Interviewer: The target is a bacterial DUF433 domain-containing protein: MQLEDAVWVDPGRMSGVPCFRGTRLPVQQLFDWIEDGVPLDEFLRDFQVDRRAATAVLRAGASAVCAAATRDPNCSADS

The starting nanobody, numbered sequentially along its chain, is: QVQLQESGGGLVQAGGSLRLSCAASGRTRSLWLVGWFRKAPGKEREFVAAIDGFLGDIYYADSVKGRFAFSRDNAKNTVYLQMNSLKPEDTAVYYCVAADANDDDDDPFGDNAYWGQGTQVTVSS

Predicted starting complex, target first:
């Protein structure tokens, strides 16, 4: 699943924060709950999020860290 | 599934105060918008107040702004409506309402919203 299939952004929805596509659930909630020690499976169940959508967001986050840390915008966590 | 239980209604004289409570149980983590509507005899159901549970923004109807205060206790899954300077026009059944973040309907308080049973508030002159 591509990131654009998992996430949508609109200035009129949740003040423009990215949400899981088809919802008003900010993607930041995934990271916040994981940081608080909630297992991924519990998050997916409680928020009714498709595992592939959450995985796409997590991989995009890992790639962003890779790009920032190496100063290479093409760095990816997919390998 | 979510259950909402209101409490704190009653009879009060004009100028008085009441505090309504709404306790939520069940799968409450995905509730996005939680708030209050009221229904008076002979009138349409009216929005009163709500909070965006993810962003923290609080909204009030113009008719109650400055007199009613919304608050919540996340540890108890409970929201409150402090109603001050009550008027006879505030007499109504007050309903707690909650919308799920997975519902993308244009009206978040439509057919898929959860509603409590209601609590009667009566303000005498």

Designer: All structures and binding outcomes here are computed predictions, not laboratory measurements.

Interviewer: What happens with the binder edits phenylalanine 54 to valine, aspartate 100 to arginine and aspartate 105 to asparagine?

Designer: Predicted binding is reduced, with no reliable pose. In the starting design, Phe54 of CDR2 lies against target Met14, Leu25, Pro26, Gln29 and Phe47. Valine may be too small for that largely hydrophobic patch, but the two CDR3 edits could also contribute.

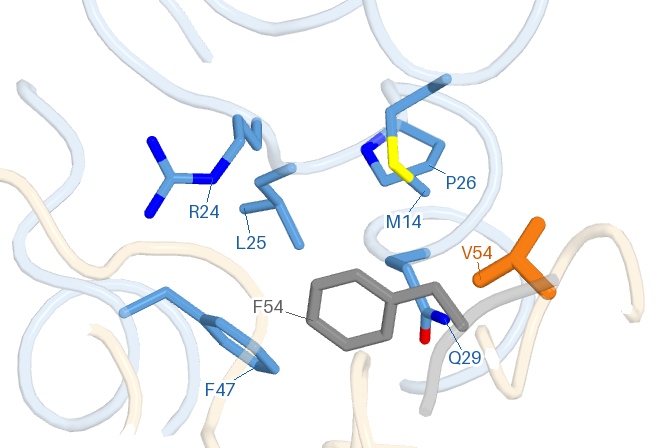
Phenylalanine 54 to valine near target Met14, Leu25, Pro26 and Phe47, with the old side chain gray, the new orange and target residues blue. Dashes in these pictures mark polar contacts in a single prediction; the text counts only contacts that most of the models share.

Interviewer: And aspartate 52 to asparagine alone?

Designer: Computed binding goes up sharply. Asp52 only grazes target Met14, whereas Asn52 packs against it, and binder Ala101 gains contact with target Arg24. A neutral amide probably suits the greasy methionine better than a charge does. This becomes the current lead.

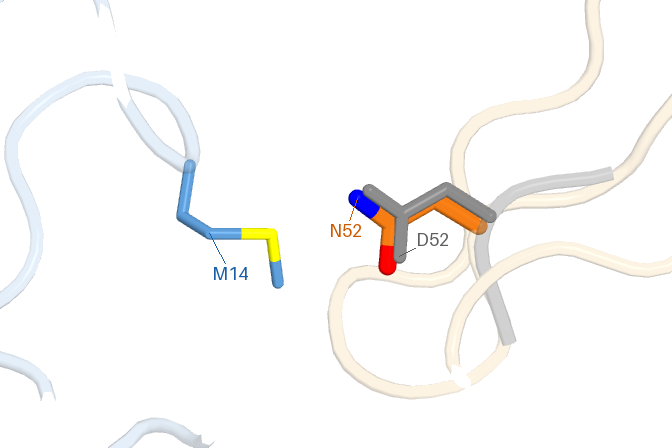
Aspartate 52 to asparagine beside target Met14.

Interviewer: What about arginine 27 to histidine, tryptophan 32 to tyrosine and asparagine 102 to histidine?

Designer: Predicted binding is improved. In CDR1, His27 keeps a hydrogen bond to the target's Arg45 backbone and adds packing on Asp46. Tyr32 still touches target Met14 and Arg24, and now hydrogen-bonds to the arginine. In CDR3, His102 bonds to the target backbone at Gln48 as well as Phe47, and reaches Thr23. Binder Arg29 loses its salt bridge to target Glu42. No edit can take sole credit, and all three enter the current lead.

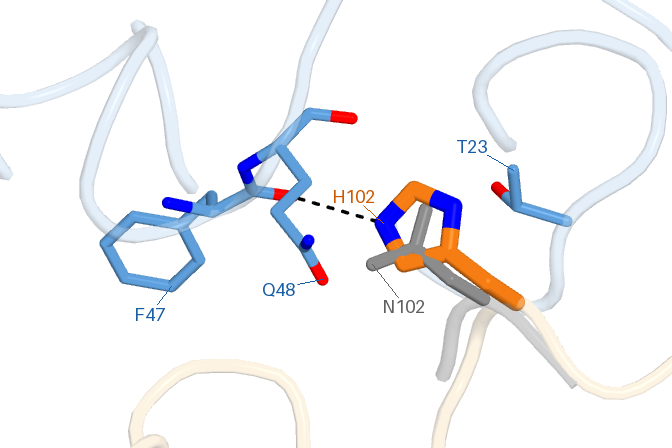
Asparagine 102 to histidine with target Thr23, Phe47 and Gln48.

Interviewer: Histidine 27 to arginine, arginine 29 to valine and alanine 101 to isoleucine?

Designer: That variant is expected to be a much weaker binder. In the current lead, His27 and Arg29 both touch target Asp46, while Ala101 pairs its backbone with that of target Arg24. Without a dependable pose, I cannot say which contact suffers.

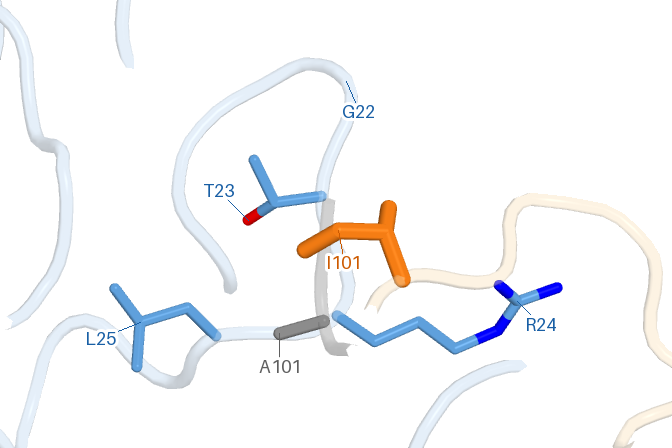
Alanine 101 to isoleucine, overlaid on the earlier pose near target Arg24 and Leu25.

Interviewer: How do tyrosine 32 to aspartate, leucine 55 to methionine and aspartate 103 to tyrosine fare?

Designer: They are predicted to destabilize the complex greatly, leaving its arrangement uncertain. Binder Tyr32 and Leu55 both cover target Met14, and Asp103 bonds through its backbone to target Arg24. Trading a ring for a charge beside Met14 is one plausible cost.

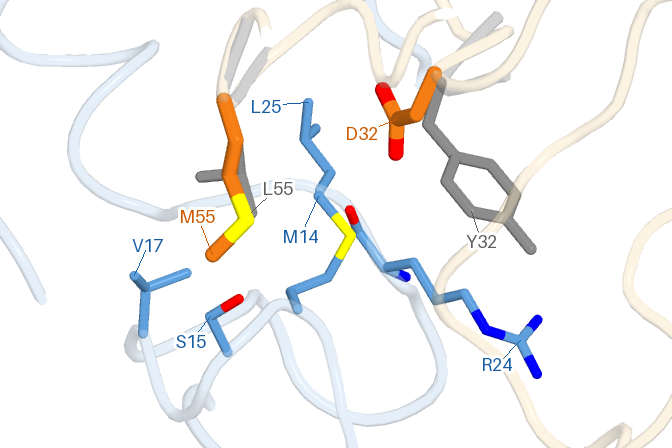
Leucine 55 to methionine and tyrosine 32 to aspartate, overlaid on the earlier pose near target Met14, Val17 and Arg24.

Interviewer: Serine 30 to alanine, phenylalanine 54 to alanine and leucine 55 to valine?

Designer: Computed binding goes down steeply, and no convincing pose emerges. Ser30 has little contact to lose, but Phe54 and Leu55 together cover target Met14, Val17, Leu25 and Pro26. Shrinking both probably leaves that surface exposed.

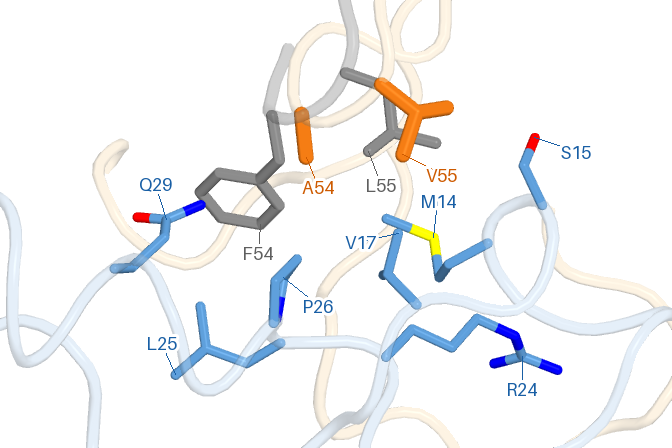
Phenylalanine 54 to alanine and leucine 55 to valine near target Met14, Val17, Leu25 and Pro26.

Interviewer: What comes of arginine 29 to isoleucine, aspartate 103 to glutamate and aspartate 104 to tyrosine?

Designer: The variant is predicted to bind far more weakly, with no trustworthy placement. Arg29 rests on target Trp33, Asp46 and Phe47 in the current lead, and both aspartates sit by target Arg24. Larger residues might disturb CDR3 there, though the cause is unresolved.

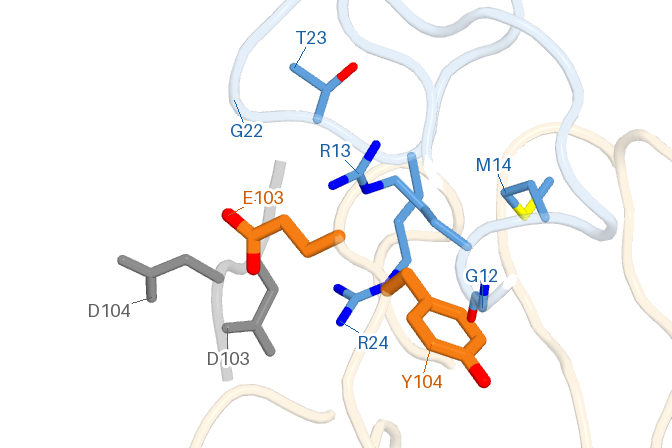
Aspartate 104 to tyrosine and aspartate 103 to glutamate, overlaid on the earlier pose near target Arg24.

Interviewer: And serine 30 to lysine, aspartate 105 to phenylalanine and aspartate 106 to glutamate?

Designer: Predicted binding is essentially unchanged. Lys30 gains a hydrogen bond to target Gln48, while Glu106 loses a faint contact with target Arg24. Phe105 keeps the backbone bond to Arg24, suggesting that this bond needs no acidic side chain. The edits are not retained.

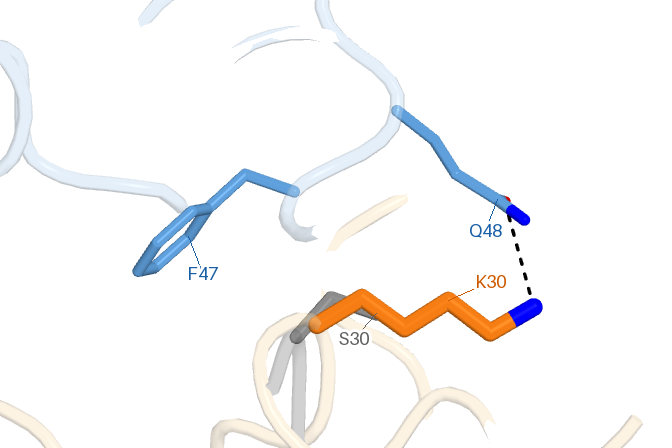
Serine 30 to lysine beside target Phe47 and Gln48.

Interviewer: Asparagine 52 to phenylalanine, aspartate 57 to serine and aspartate 103 to methionine?

Designer: Predicted binding is greatly reduced, and the pose is undetermined. Asp57 only brushes target Ser15, so suspicion falls more on a bulky ring crowding target Met14, or on disruption of Asp103's backbone bond to target Arg24.

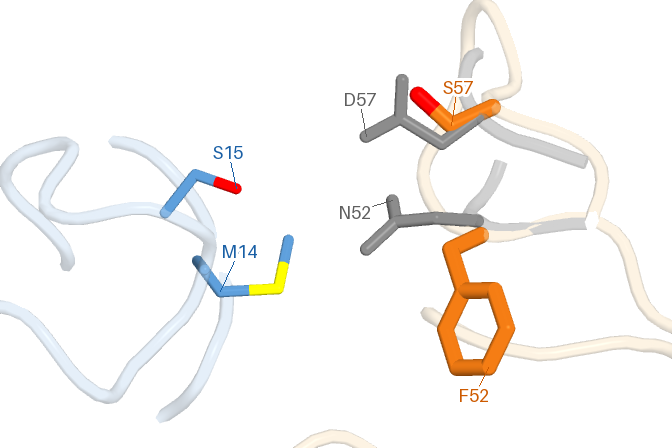
Asparagine 52 to phenylalanine and aspartate 57 to serine, overlaid on the earlier pose near target Met14 and Ser15.

Interviewer: What about arginine 29 to valine, glycine 53 to leucine and alanine 101 to isoleucine?

Designer: This is expected to be a stronger binder, and it becomes the current lead. Val29 keeps contact with target Trp33, Asp46 and Phe47. Ile101 preserves the backbone pairing and extends its hydrophobic packing to Phe47. Binder His27 gains a bond to the target's Asp46 backbone, while His102 leaves target Thr23. Leu53 makes no lasting contact. Val29 and Ile101 fared poorly alongside Arg27 and Gly53, so their surroundings seem to matter.

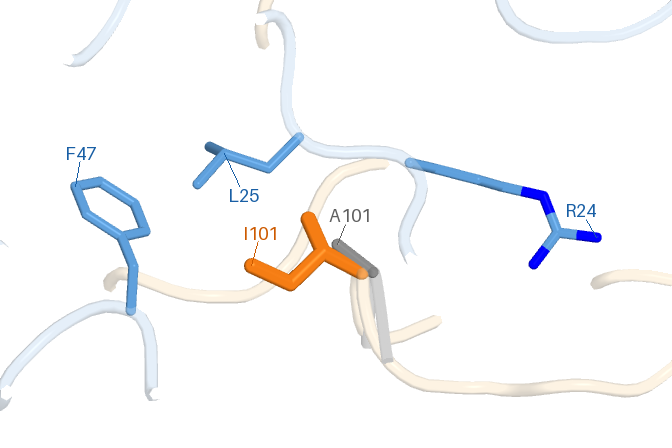
Alanine 101 to isoleucine with target Arg24, Leu25 and Phe47.

Interviewer: Histidine 102 to isoleucine by itself?

Designer: Computed binding goes down a long way. Isoleucine touches target Phe47 and Gln48, but its side chain cannot hydrogen-bond to their backbone. Binder His27 also loses target Asp46, and Val29 loses Phe47. A polar residue here appears to anchor this whole edge.

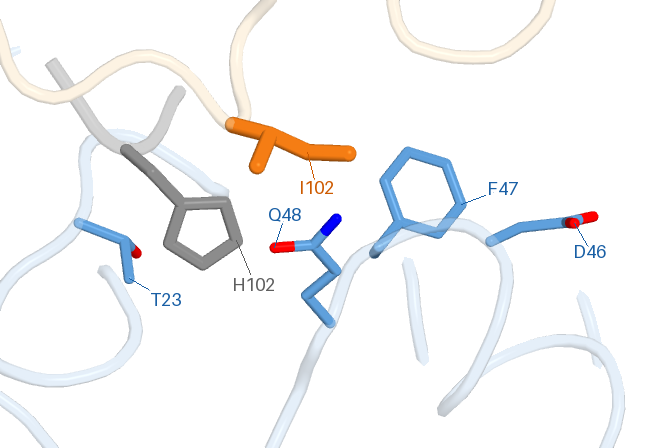
Histidine 102 to isoleucine near target Asp46, Phe47 and Gln48.

Interviewer: And tyrosine 32 to histidine?

Designer: It is predicted to bind more weakly. His32 still packs on target Arg24, but loses both the hydrogen bond and the contact with target Met14. The smaller ring probably cannot span the two.

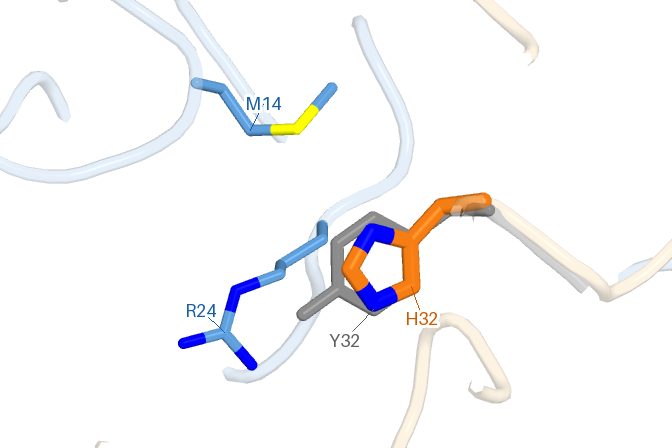
Tyrosine 32 to histidine beside target Met14 and Arg24.

Interviewer: Tyrosine 32 to glutamine, isoleucine 101 to tryptophan and aspartate 103 to threonine?

Designer: These are predicted to destabilize the complex severely, with no credible pose. All three original residues engage target Arg24. Glutamine lacks tyrosine's ring, and tryptophan may overfill the space by target Leu25 and Phe47, but their effects cannot be separated.

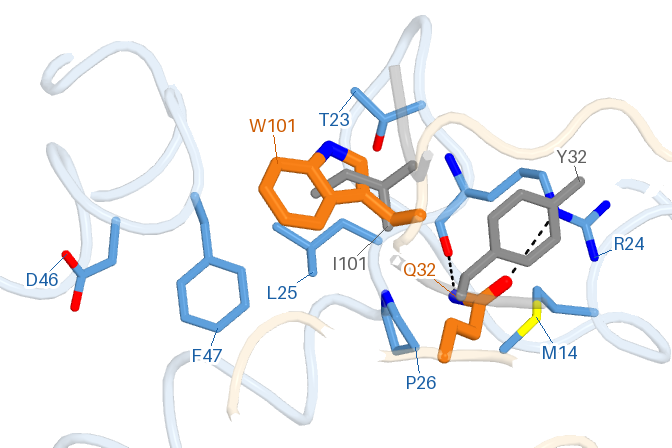
Isoleucine 101 to tryptophan and tyrosine 32 to glutamine near target Met14, Arg24, Leu25 and Phe47.

Interviewer: How about asparagine 52 to aspartate, phenylalanine 54 to methionine and aspartate 103 to arginine?

Designer: Predicted binding is much reduced. Asp52 again barely reaches target Met14, undoing an edit that helped alone. Met54 misses target Phe47, and binder His102 stops packing on target Gln48. Arg103 loses the bond to target Arg24, perhaps through charge repulsion.

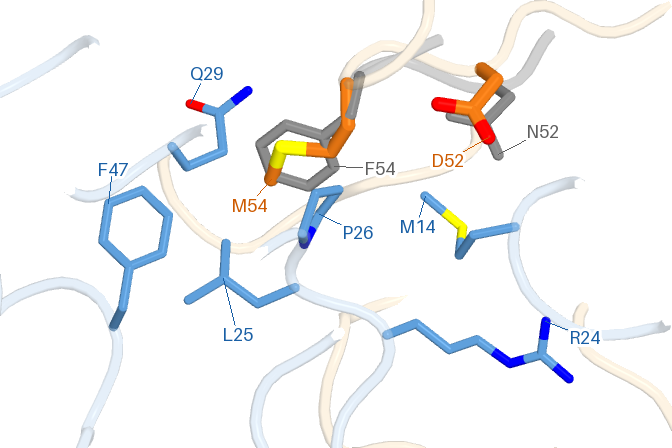
Phenylalanine 54 to methionine and asparagine 52 to aspartate near target Met14, Leu25, Pro26 and Phe47.

Interviewer: Aspartate 57 to glutamate?

Designer: Computed binding stays about level. The longer side chain hydrogen-bonds to target Ser15, but may gain little over bonding to water. The current lead keeps Asp57.

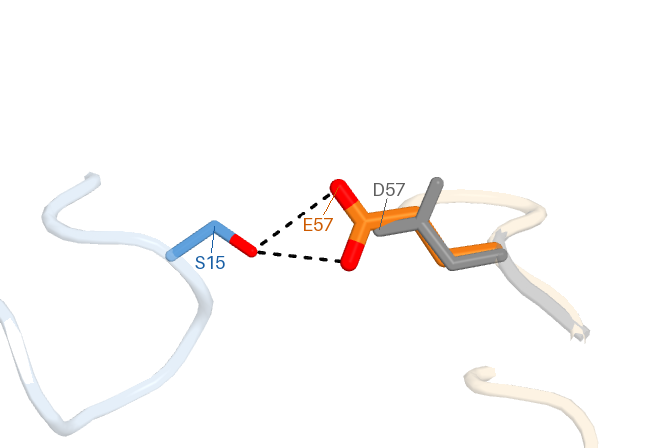
Aspartate 57 to glutamate beside target Ser15.

Interviewer: Serine 30 to leucine, phenylalanine 54 to valine and isoleucine 101 to valine?

Designer: The variant is expected to be a weaker binder. Leu30 gains packing on target Phe47 and Gln48, but both valines lose Phe47. Val54 also gives up target Leu25 and Gln29, and binder Leu55 loses target Val17. The added contact apparently cannot offset the thinner central packing.

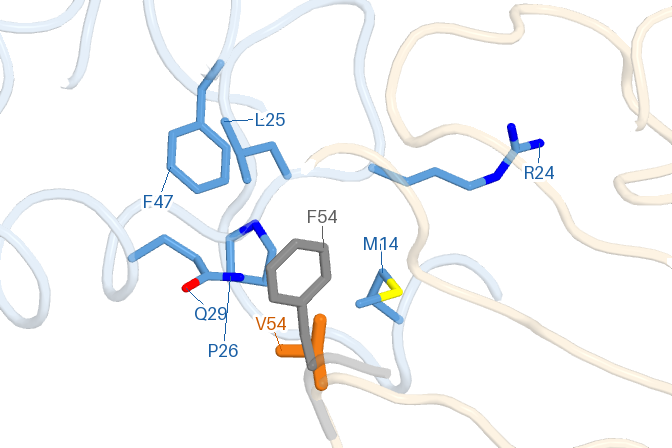
Phenylalanine 54 to valine near target Met14, Leu25, Pro26, Gln29 and Phe47.

Interviewer: Which design comes out best overall?

Designer: The one carrying His27, Val29, Tyr32, Asn52, Leu53, Ile101 and His102. It is predicted to bind far more tightly than the start, though its interface is only moderately certain. Its sequence is: QVQLQESGGGLVQAGGSLRLSCAASGHTVSLYLVGWFRKAPGKEREFVAAINLFLGDIYYADSVKGRFAFSRDNAKNTVYLQMNSLKPEDTAVYYCVAADIHDDDDDPFGDNAYWGQGTQVTVSS

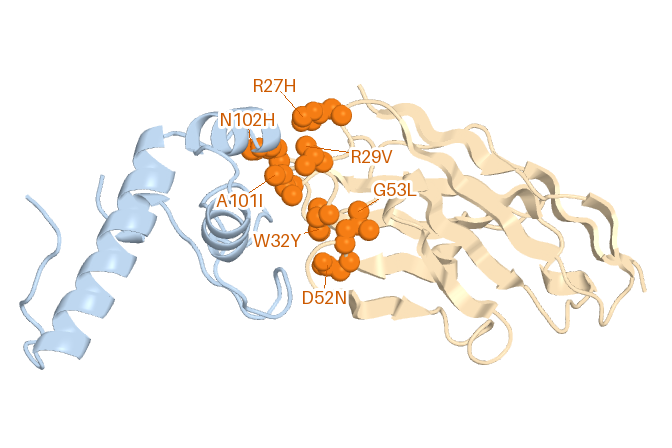
The final complex, with the target pale blue, the binder pale orange and side chains differing from the start as orange spheres.

Interviewer: So what does this target want from a binder?

Designer: The predictions favor hydrophobic cover over target Met14, Val17, Leu25, Pro26 and Phe47, supplied by binder Phe54, Leu55 and Ile101, with Val29 against target Trp33. Beside Met14, they favor neutral Asn52 and a Tyr32 that also bonds to target Arg24. Binder positions 101, 103 and 105 hold Arg24 through their backbones, while His27 and His102 bond to the target backbone from Asp46 to Gln48.

They argue against aspartate at binder position 52, a smaller ring at 32 and a purely hydrophobic residue at 102. Replacing Phe54 or Asp103 always accompanies weaker predicted binding, although neither is changed alone. Extra hydrogen bonds from binder positions 30 and 57 bring no clear predicted gain.